# Side-chain substitutions in a minibinder against a bacterial tyrosine recombinase domain

A surface that mixes charged and hydrophobic side chains poses a chemical problem: covering its nonpolar patches also takes water away from nearby charges, which then need other partners. The target here, a bacterial Tyr recombinase domain-containing protein, presented such a surface across helices and loops. The binder was a 64-residue minibinder. All structures and binding outcomes below were computed, and none was measured.

Target sequence: MGSSIPIKNIQEINCIKDLYRQKNQISELIMFTLAINTGIDLISLLNLRVKDIKNKKYLCIEKNKSIPLNEEILKLIAEVIKDKKNNEYLFSNANGNKRHRTTVFYSFKNIIAELGLRNKYSVASWRKTFAYHYYHKYKDLSYLQWLFNQTNINMALKFIDEDENMNLRYRDGISL

Starting binder sequence: MTDFSEWSFDDLQDAAIEMKAGKLTPEDAQRLAVELKEQGYFGRPGQSDLDPIVERLEELAREA

The two are predicted to dock like this:
């Protein structure tokens, strides 16, 4: 068993979303969608309360870290919160408490198993998926290092599943 | 035997959760527990919810 990889294929992303909808797992669909579009980690996501995002165009995940939210994501959030109070968890369990990370993990593993993707992806793929598509759109590795608290450029490259040939564009030759 | 030293912290967490499905050898359970303690203990505040998971991994490692 190796480490997980990003979901590079848009069709696979759409299949995951469609299967969550088919199973009426709307909370999990929105968790997945939010994570792959913002790079928020699962624990931060599960700690969110309605008041943290209601009427906001950004998401504060740490002191001095805010993630902007586009209109598509804001519409999804509005649907999740429309009948919830400000102090409720955004993604509560049936008892009104915070969901446990293992519940989310196994729900996703069931989805990818049904799609024949079990050996490729895990919840760890969610943030890598954001990182991969963000990097290929904007070529901004520094943002990803900042967002994920990664100080080693080689680790950041592995996180987005780029081969070591990208290390060659990093300058390592000065002889003063 | 799995080399966890190059895995992201997210991957380490997912692997630890998956141990409930019996997918780790005792040797891999020990290595994963060590790596989680190294990355979680020294570099990542607020990770105490991993303590029960690490304890379970160490139990699995001893059961071999």
């Amino acid at each position: 068993m190796g480490s997980s990889i990003p979901i590079k294929n848009i069709q696979e992303i759409n299949c995951i979303k469609d299967l969550y909808r088919q199973k009426n797992q709307i909370s999990e669909l929105i968790m997945f969608t939010l994570a792959i579009n913002t790079g928020i980690d699962l624990i931060s996501l599960l700690n969110l309360r309605v008041k943290d995002i209601k009427n906001k165009k950004y998401l504060c995940i740490e002191k001095n870290k805010s993630i902007p939210l586009n209109e598509e994501i804001l519409k999804l959030i509005a649907e999740v919160i429309k009948d919830k109070k400000n102090n409720e968890y955004l993604f509560s369990n049936a008892n009104g408490n915070k969901r446990h990370r293992t519940t989310v993990f196994y729900s996703f593993k069931n989805i990818i198993a049904e799609l024949g993707l079990r050996n490729k992806y895990s919840v760890a793929s969610w943030r890598k998926t954001f990182a991969y598509h963000y990097y290929h759109k904007y070529k901004d590795l520094s943002y990803l290092q900042w967002l994920f608290n990664q100080t080693n450029i080689n680790m950041a490259l592995k996180f987005i599943d780029e081969d070591e040939n990208m290390n060659l564009r990093y300058r390592d030759g000065i002889s003063l | 035997m799995t080399d966890f030293s190059e895995w992201s912290f997210d991957d380490l967490q997912d692997a630890a959760i998956e141990m409930k499905a019996g997918k780790l050898t005792p040797e891999d359970a020990q290595r994963l527990a060590v790596e989680l303690k190294e990355q979680g203990y020294f570099g990542r505040p607020g990770q105490s919810d991993l303590d029960p998971i690490v304890e379970r991994l160490e139990e699995l490692a001893r059961e071999a």

Each candidate was made from the best design so far, called the baseline, and compared with it. Substitutions always refer to the binder.

## The first helix and outlying positions

The starting design had no reliable placement on the target, so its residues had no assignable contacts. Candidate 1 changed Asp11 to Ala, Ile17 to Leu and Glu18 to Ser, all in the first helix. It scored below the baseline. Its placement remained uncertain, leaving no contacts to explain the decline.

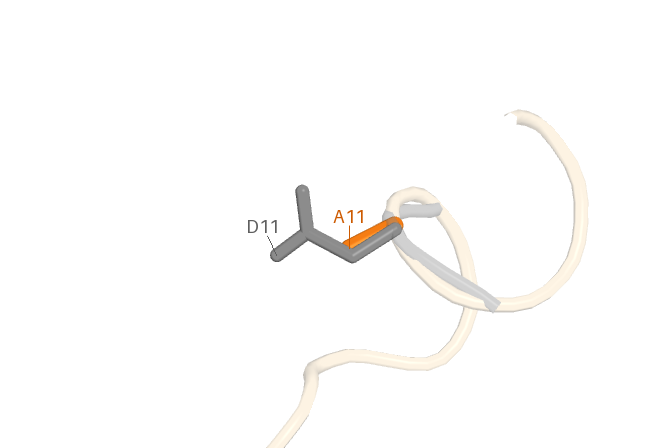
Asp11 to Ala, with the old side chain in gray and the new in orange; target residues, blue in these close-ups, are too distant to appear here. Dashes in these pictures mark polar contacts in a single prediction; the text follows the consensus of the predictions, so the two can differ.

Candidate 2 combined Asp10 to Asn and Glu18 to Met in that helix with Leu50 to Phe in a loop. Predicted affinity fell, and again no dependable binding mode emerged.

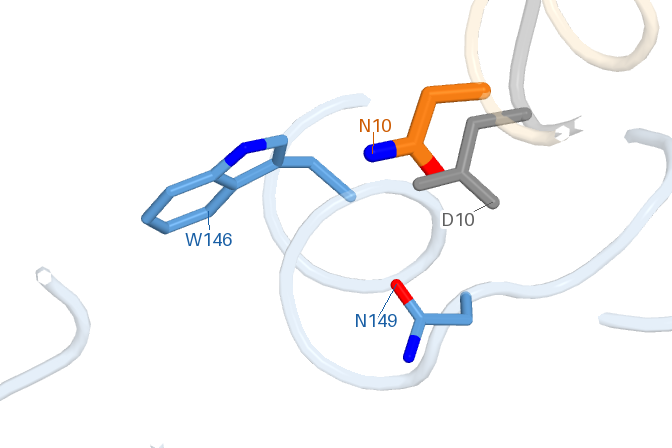
Asp10 to Asn, with target Trp146 and Asn149.

In candidate 3, the first helix received Asp11 to Leu, Asp14 to His and Lys20 to Leu. The predicted effect was negative, with the binder's position still unresolved.

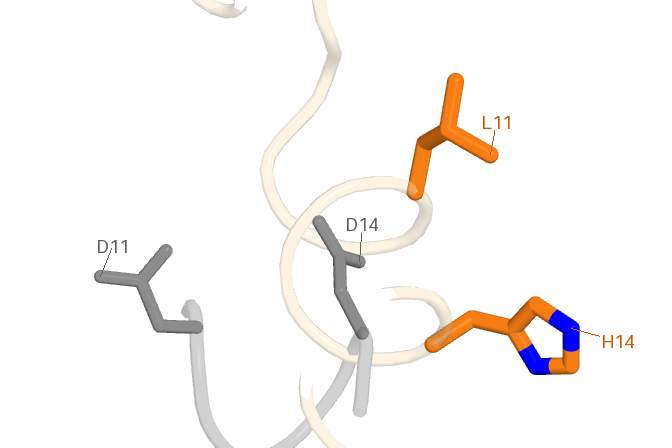
Asp11 to Leu and Asp14 to His, with no target residue near enough to draw.

Candidate 4 made Asp11 to Leu and Glu18 to Tyr in the helix, plus Lys23 to Pro in the following loop. Predicted binding was weaker, and docking stayed ambiguous. Every candidate so far had removed acidic side chains from the first helix, a possible shared cause that no contacts could confirm.

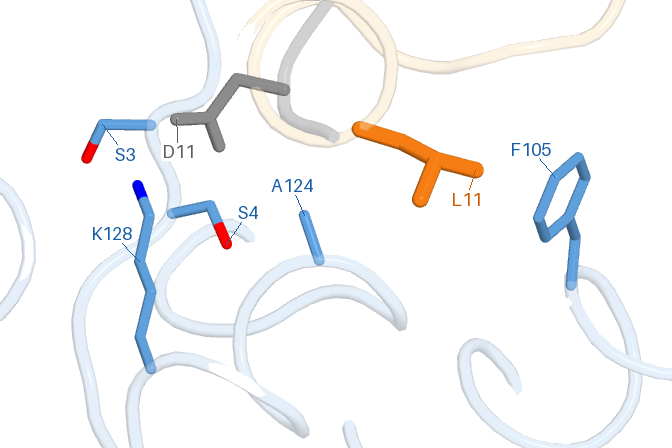
Asp11 to Leu, with target Ser3, Ser4, Phe105, Ala124 and Lys128.

Candidate 5 changed Ser8 to Asp just before the first helix, Leu50 to Pro in a loop and Glu58 to Lys in the third helix. Predicted affinity rose sharply, and all three substitutions entered the baseline. The binder now had a defined placement, in which Asp8 formed a salt bridge with target Lys128 and lay against target Phe159. Neither Pro50 nor Lys58 made a consistent contact. The new charge pair may have helped, as may a loop stiffened by proline, but their contributions were not separated.

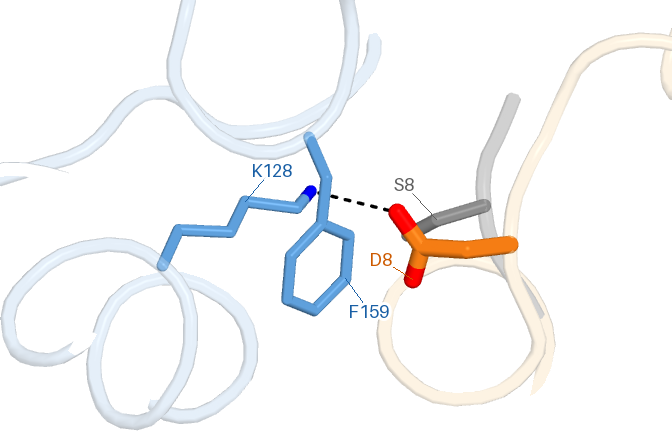
Ser8 to Asp, with target Lys128 and Phe159.

## The pocket around target Arg101 and Arg127

Candidate 6 carried Asp10 to Glu, Ile17 to Trp and Asp49 to Asn. Asp10 had formed a salt bridge with target Arg127, a backbone hydrogen bond with target Arg101 and a packing contact with target Ala124. Ile17 had rested on the target's Thr102, Phe105 and Tyr106, while Asp49 had grazed its Lys98. The candidate scored far below the baseline and could no longer be placed reliably. Glutamate kept the charge, so its extra length or the bulk of tryptophan may have spoiled the fit.

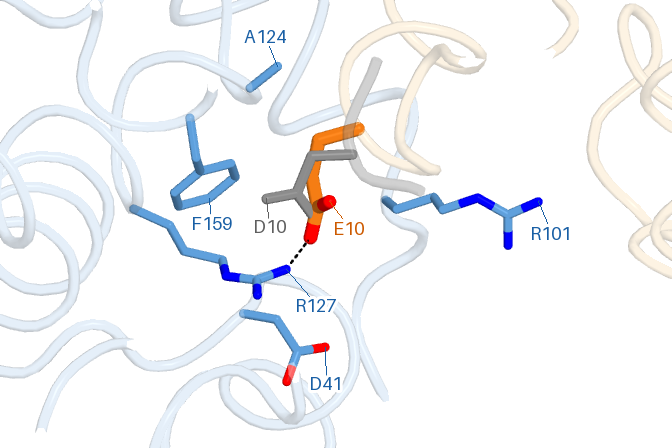
Asp10 to Glu, with target Asp41, Arg101, Ala124, Arg127 and Phe159.

Candidate 7 changed Asp10 to Ile, Ala15 to Arg and Ala21 to Met. Asp10 had the contacts just described, and the alanines had only brushed target Met1 and Tyr106, respectively. Predicted binding was much weaker, and the defined placement disappeared. Losing an acid while adding a positive charge plausibly suited this basic surface poorly.

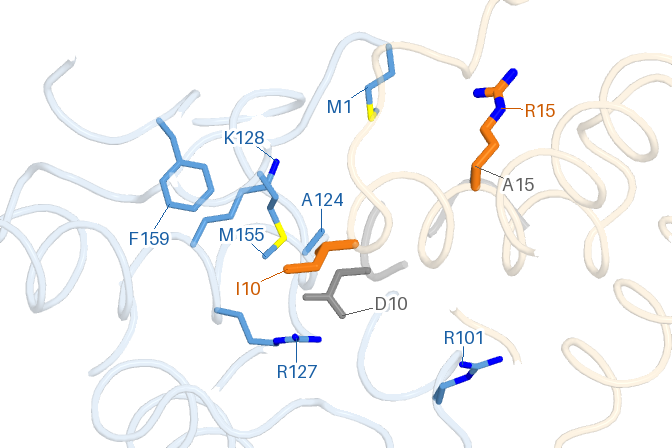
Asp10 to Ile and Ala15 to Arg, with target residues including Met1, Arg101, Arg127 and Lys128.

Candidate 8 made only Asp10 to Trp, replacing the partner of target Arg101, Ala124 and Arg127. This was predicted to diminish binding greatly, and no credible arrangement remained. Together with the earlier variants, the result suggested that this position needed both a negative charge and a short side chain.

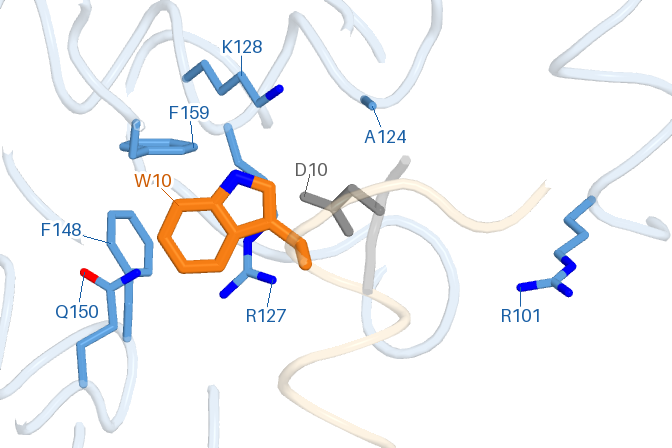
Asp10 to Trp, with target residues including Arg101, Ala124, Arg127 and Lys128.

Candidate 9 combined Thr2 to Val, Asp10 to Asn and Asp11 to Gly. Thr2 had lightly touched target Met1, and Asp10 had paired with target Arg127. Asp11 had packed against target Ser3 and Ser4, hydrogen-bonded to the latter's side chain and backbone, and formed a salt bridge with target Lys128. Predicted affinity fell steeply, and the placement became uncertain. Neither asparagine nor glycine can form a salt bridge, and glycine may also have loosened the helix.

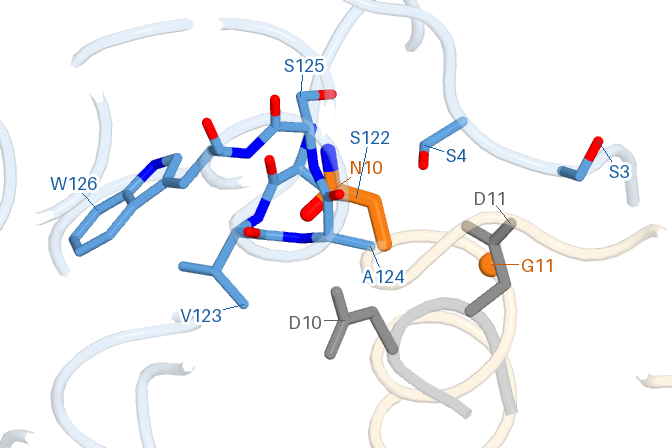
Asp10 to Asn and Asp11 to Gly, overlaid on the earlier pose, with target residues including Ser3, Ser4, Ser122 and Ala124.

## The helix beside target Met1 and Phe105

Candidate 10 changed Glu18, which had packed against target Met1 and Phe105, to Gln. The predicted effect was strongly negative, and the complex lost its defined geometry. Because glutamine has nearly the same shape, the charge probably mattered, although Glu18 had shown no salt bridge.

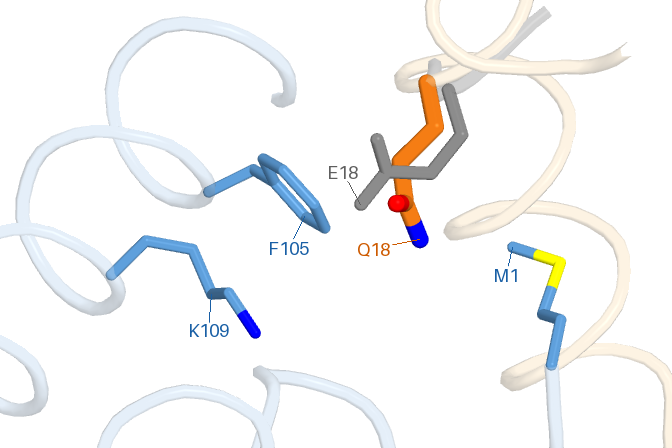
Glu18 to Gln, with target Met1, Phe105 and Lys109.

In candidate 11, Ala15, at the fringe of target Met1, became Trp. This design scored far below the baseline, with no trustworthy placement. The slight original contact may have concealed a tight space that could not take an indole ring.

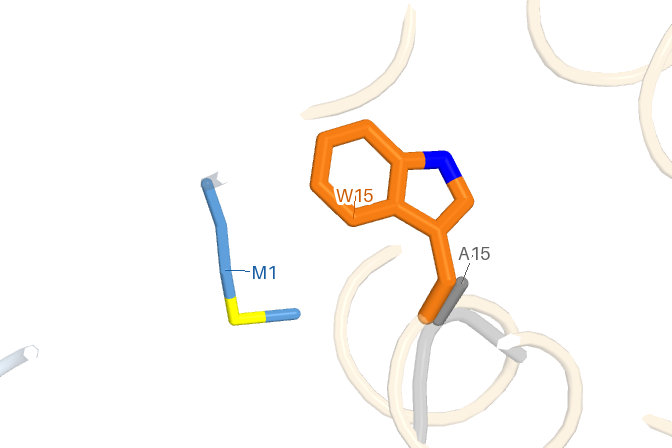
Ala15 to Trp, with target Met1.

Candidate 12 changed Glu18 to Leu, again beside target Met1 and Phe105. Predicted affinity dropped markedly, and the binding mode was unresolved. Leucine might have seemed suited to these nonpolar neighbours, but like glutamine it removed a negative charge, possibly weakening attraction to the basic surface.

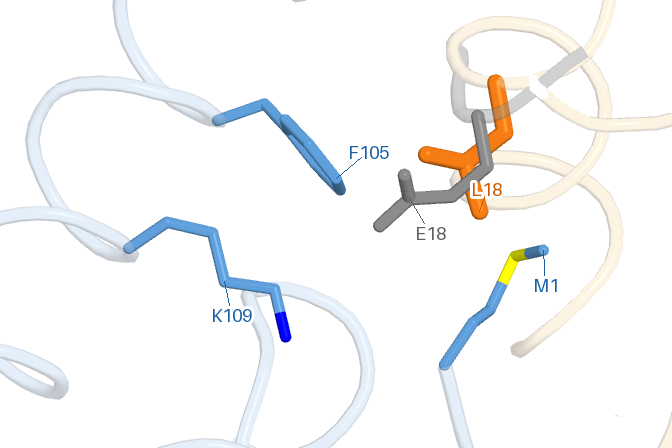
Glu18 to Leu, with target Met1, Phe105 and Lys109.

Candidate 13 changed Lys20, a first-helix residue with no lasting target contact, to Tyr. Predicted binding was stronger, and Tyr20 joined the baseline. It made no lasting contact either, and binder Asp11 lost its packing against target Ser4, so the contacts did not explain the gain. Removing a positive charge may have reduced long-range repulsion.

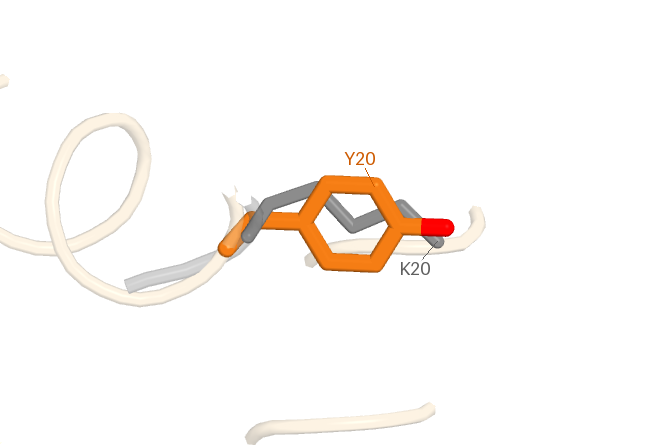
Lys20 to Tyr, with no target residue near enough to draw.

## The loop and helix facing target His100 and Arg101

Candidate 14 changed Asp49, the loop residue that had grazed target Lys98, to Leu. The substitution was predicted to boost binding and was carried forward. Leu49 only skimmed target His100 and Arg101, but contacts appeared elsewhere. Target Arg101 gained a salt bridge from binder Asp10 and packing from binder Ile17, while binder Ser48 settled against target Ile43. Leucine probably helped indirectly, by altering how the loop and binder sat.

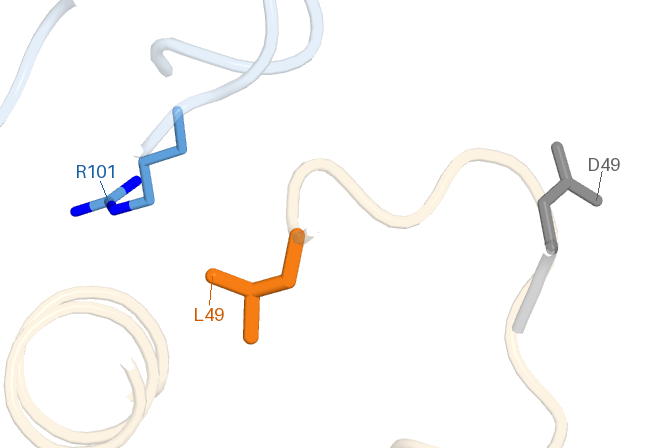
Asp49 to Leu, with target Arg101.

Candidate 15 combined Gln13 to Glu, Glu38 to Arg and Pro52 to Ala, one in each helix. Gln13 had packed against target Arg101, whereas the other two had no regular partner. It scored above the baseline, and all three substitutions were retained. Glu13 kept the packing and added a salt bridge to Arg101, and binder Ala15 now packed against target Met1. Arg38 and Ala52 remained without steady contacts. The salt bridge was a plausible contributor, although replacing a helical proline could also have helped.

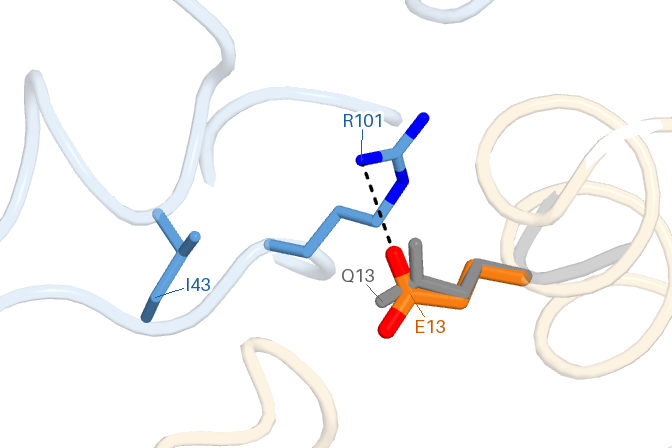
Gln13 to Glu, with target Ile43 and Arg101.

Candidate 16 made Phe9 to Tyr, Ala15 to His and Pro50 to Leu. Phe9 had no persistent target contact, Ala15 had lain against target Met1, and Pro50 had by now come to rest on target His100 and Thr102. Predicted binding was far weaker, and the binder could not be placed with confidence. Crowding at position 15 would agree with the tryptophan result, but the loss of proline could also have been responsible.

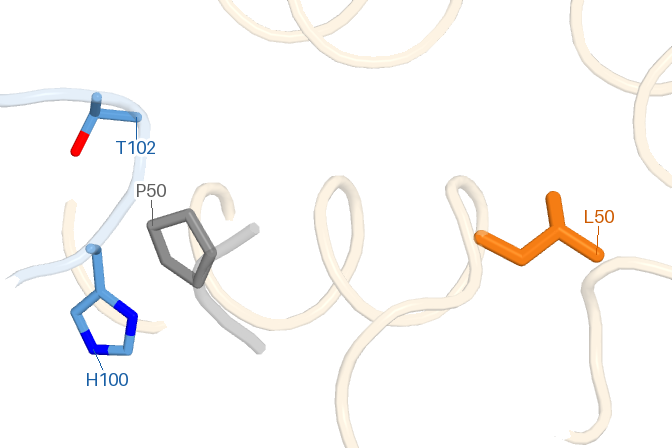
Pro50 to Leu, overlaid on the earlier pose, with target His100 and Thr102.

Candidate 17 changed Leu49, in marginal contact with target His100 and Arg101, to Tyr. Predicted affinity fell substantially. Tyr49 packed against Arg101, binder Ser48 gained packing and a backbone hydrogen bond with His100, and binder Glu13 reached target Ile43. However, binder Thr2 and Phe4 lost their hold on target Met1. The larger ring may have shifted the binder, trading contacts at one edge for those at the other.

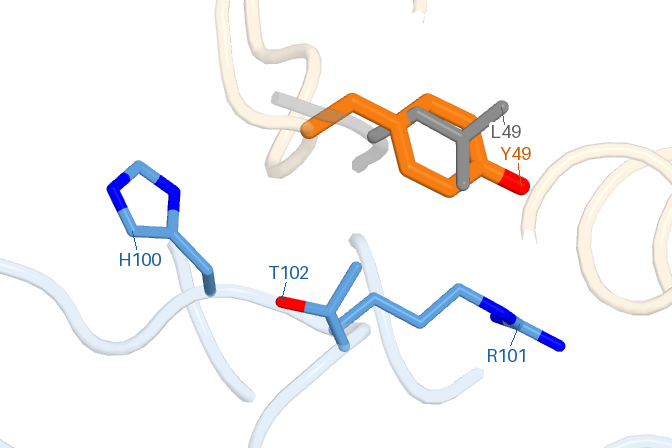
Leu49 to Tyr, with target His100, Arg101 and Thr102.

## The overall interface

Candidate 15 was the best design, scoring far above the start with a confidently predicted interface. It carried Asp8, Glu13, Tyr20, Arg38, Leu49, Pro50, Ala52 and Lys58, although the early Asp8 contacts were no longer evident.

Final binder sequence: MTDFSEWDFDDLEDAAIEMYAGKLTPEDAQRLAVELKRQGYFGRPGQSLPDAIVERLKELAREA

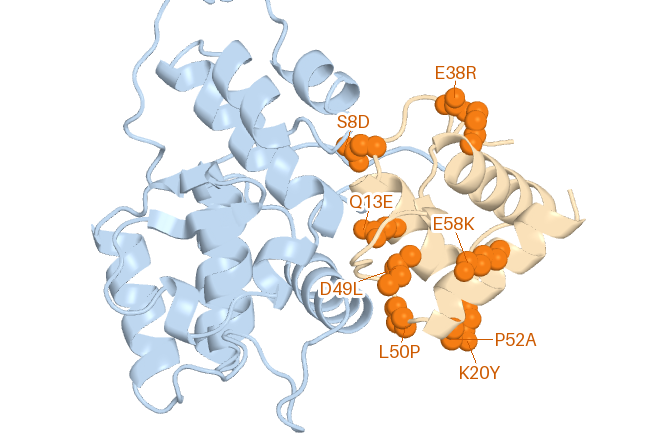
The final complex, with the target in pale blue, the binder in pale orange and side chains that differ from the start as orange spheres.

The predictions favored an acidic first helix on the binder. Asp10 paired with target Arg101 and Arg127, Asp11 with target Lys128, and Glu13 and Asp14 with target Arg101. Asp14 also hydrogen-bonded to target Ser122 and the backbone of target Val123 and Ala124. Glutamate was preferred at binder position 18, even though its visible role was packing against target Phe105.

Around these charges, the models favored compact nonpolar side chains: Ile17 against the target's Arg101, Thr102, Phe105 and Tyr106, Ala15 against its Met1, and Pro50 against its His100 and Thr102. Leu49 suited the adjoining loop, where binder Ser48 made a backbone hydrogen bond with target Arg101. Binder Thr2, Phe4, Trp7 and Leu24 gathered around the target's N terminus. The predictions argued against neutralizing the first helix's acids, placing large rings at binder positions 10, 15 or 49, or adding local contacts at the expense of that N-terminal grip.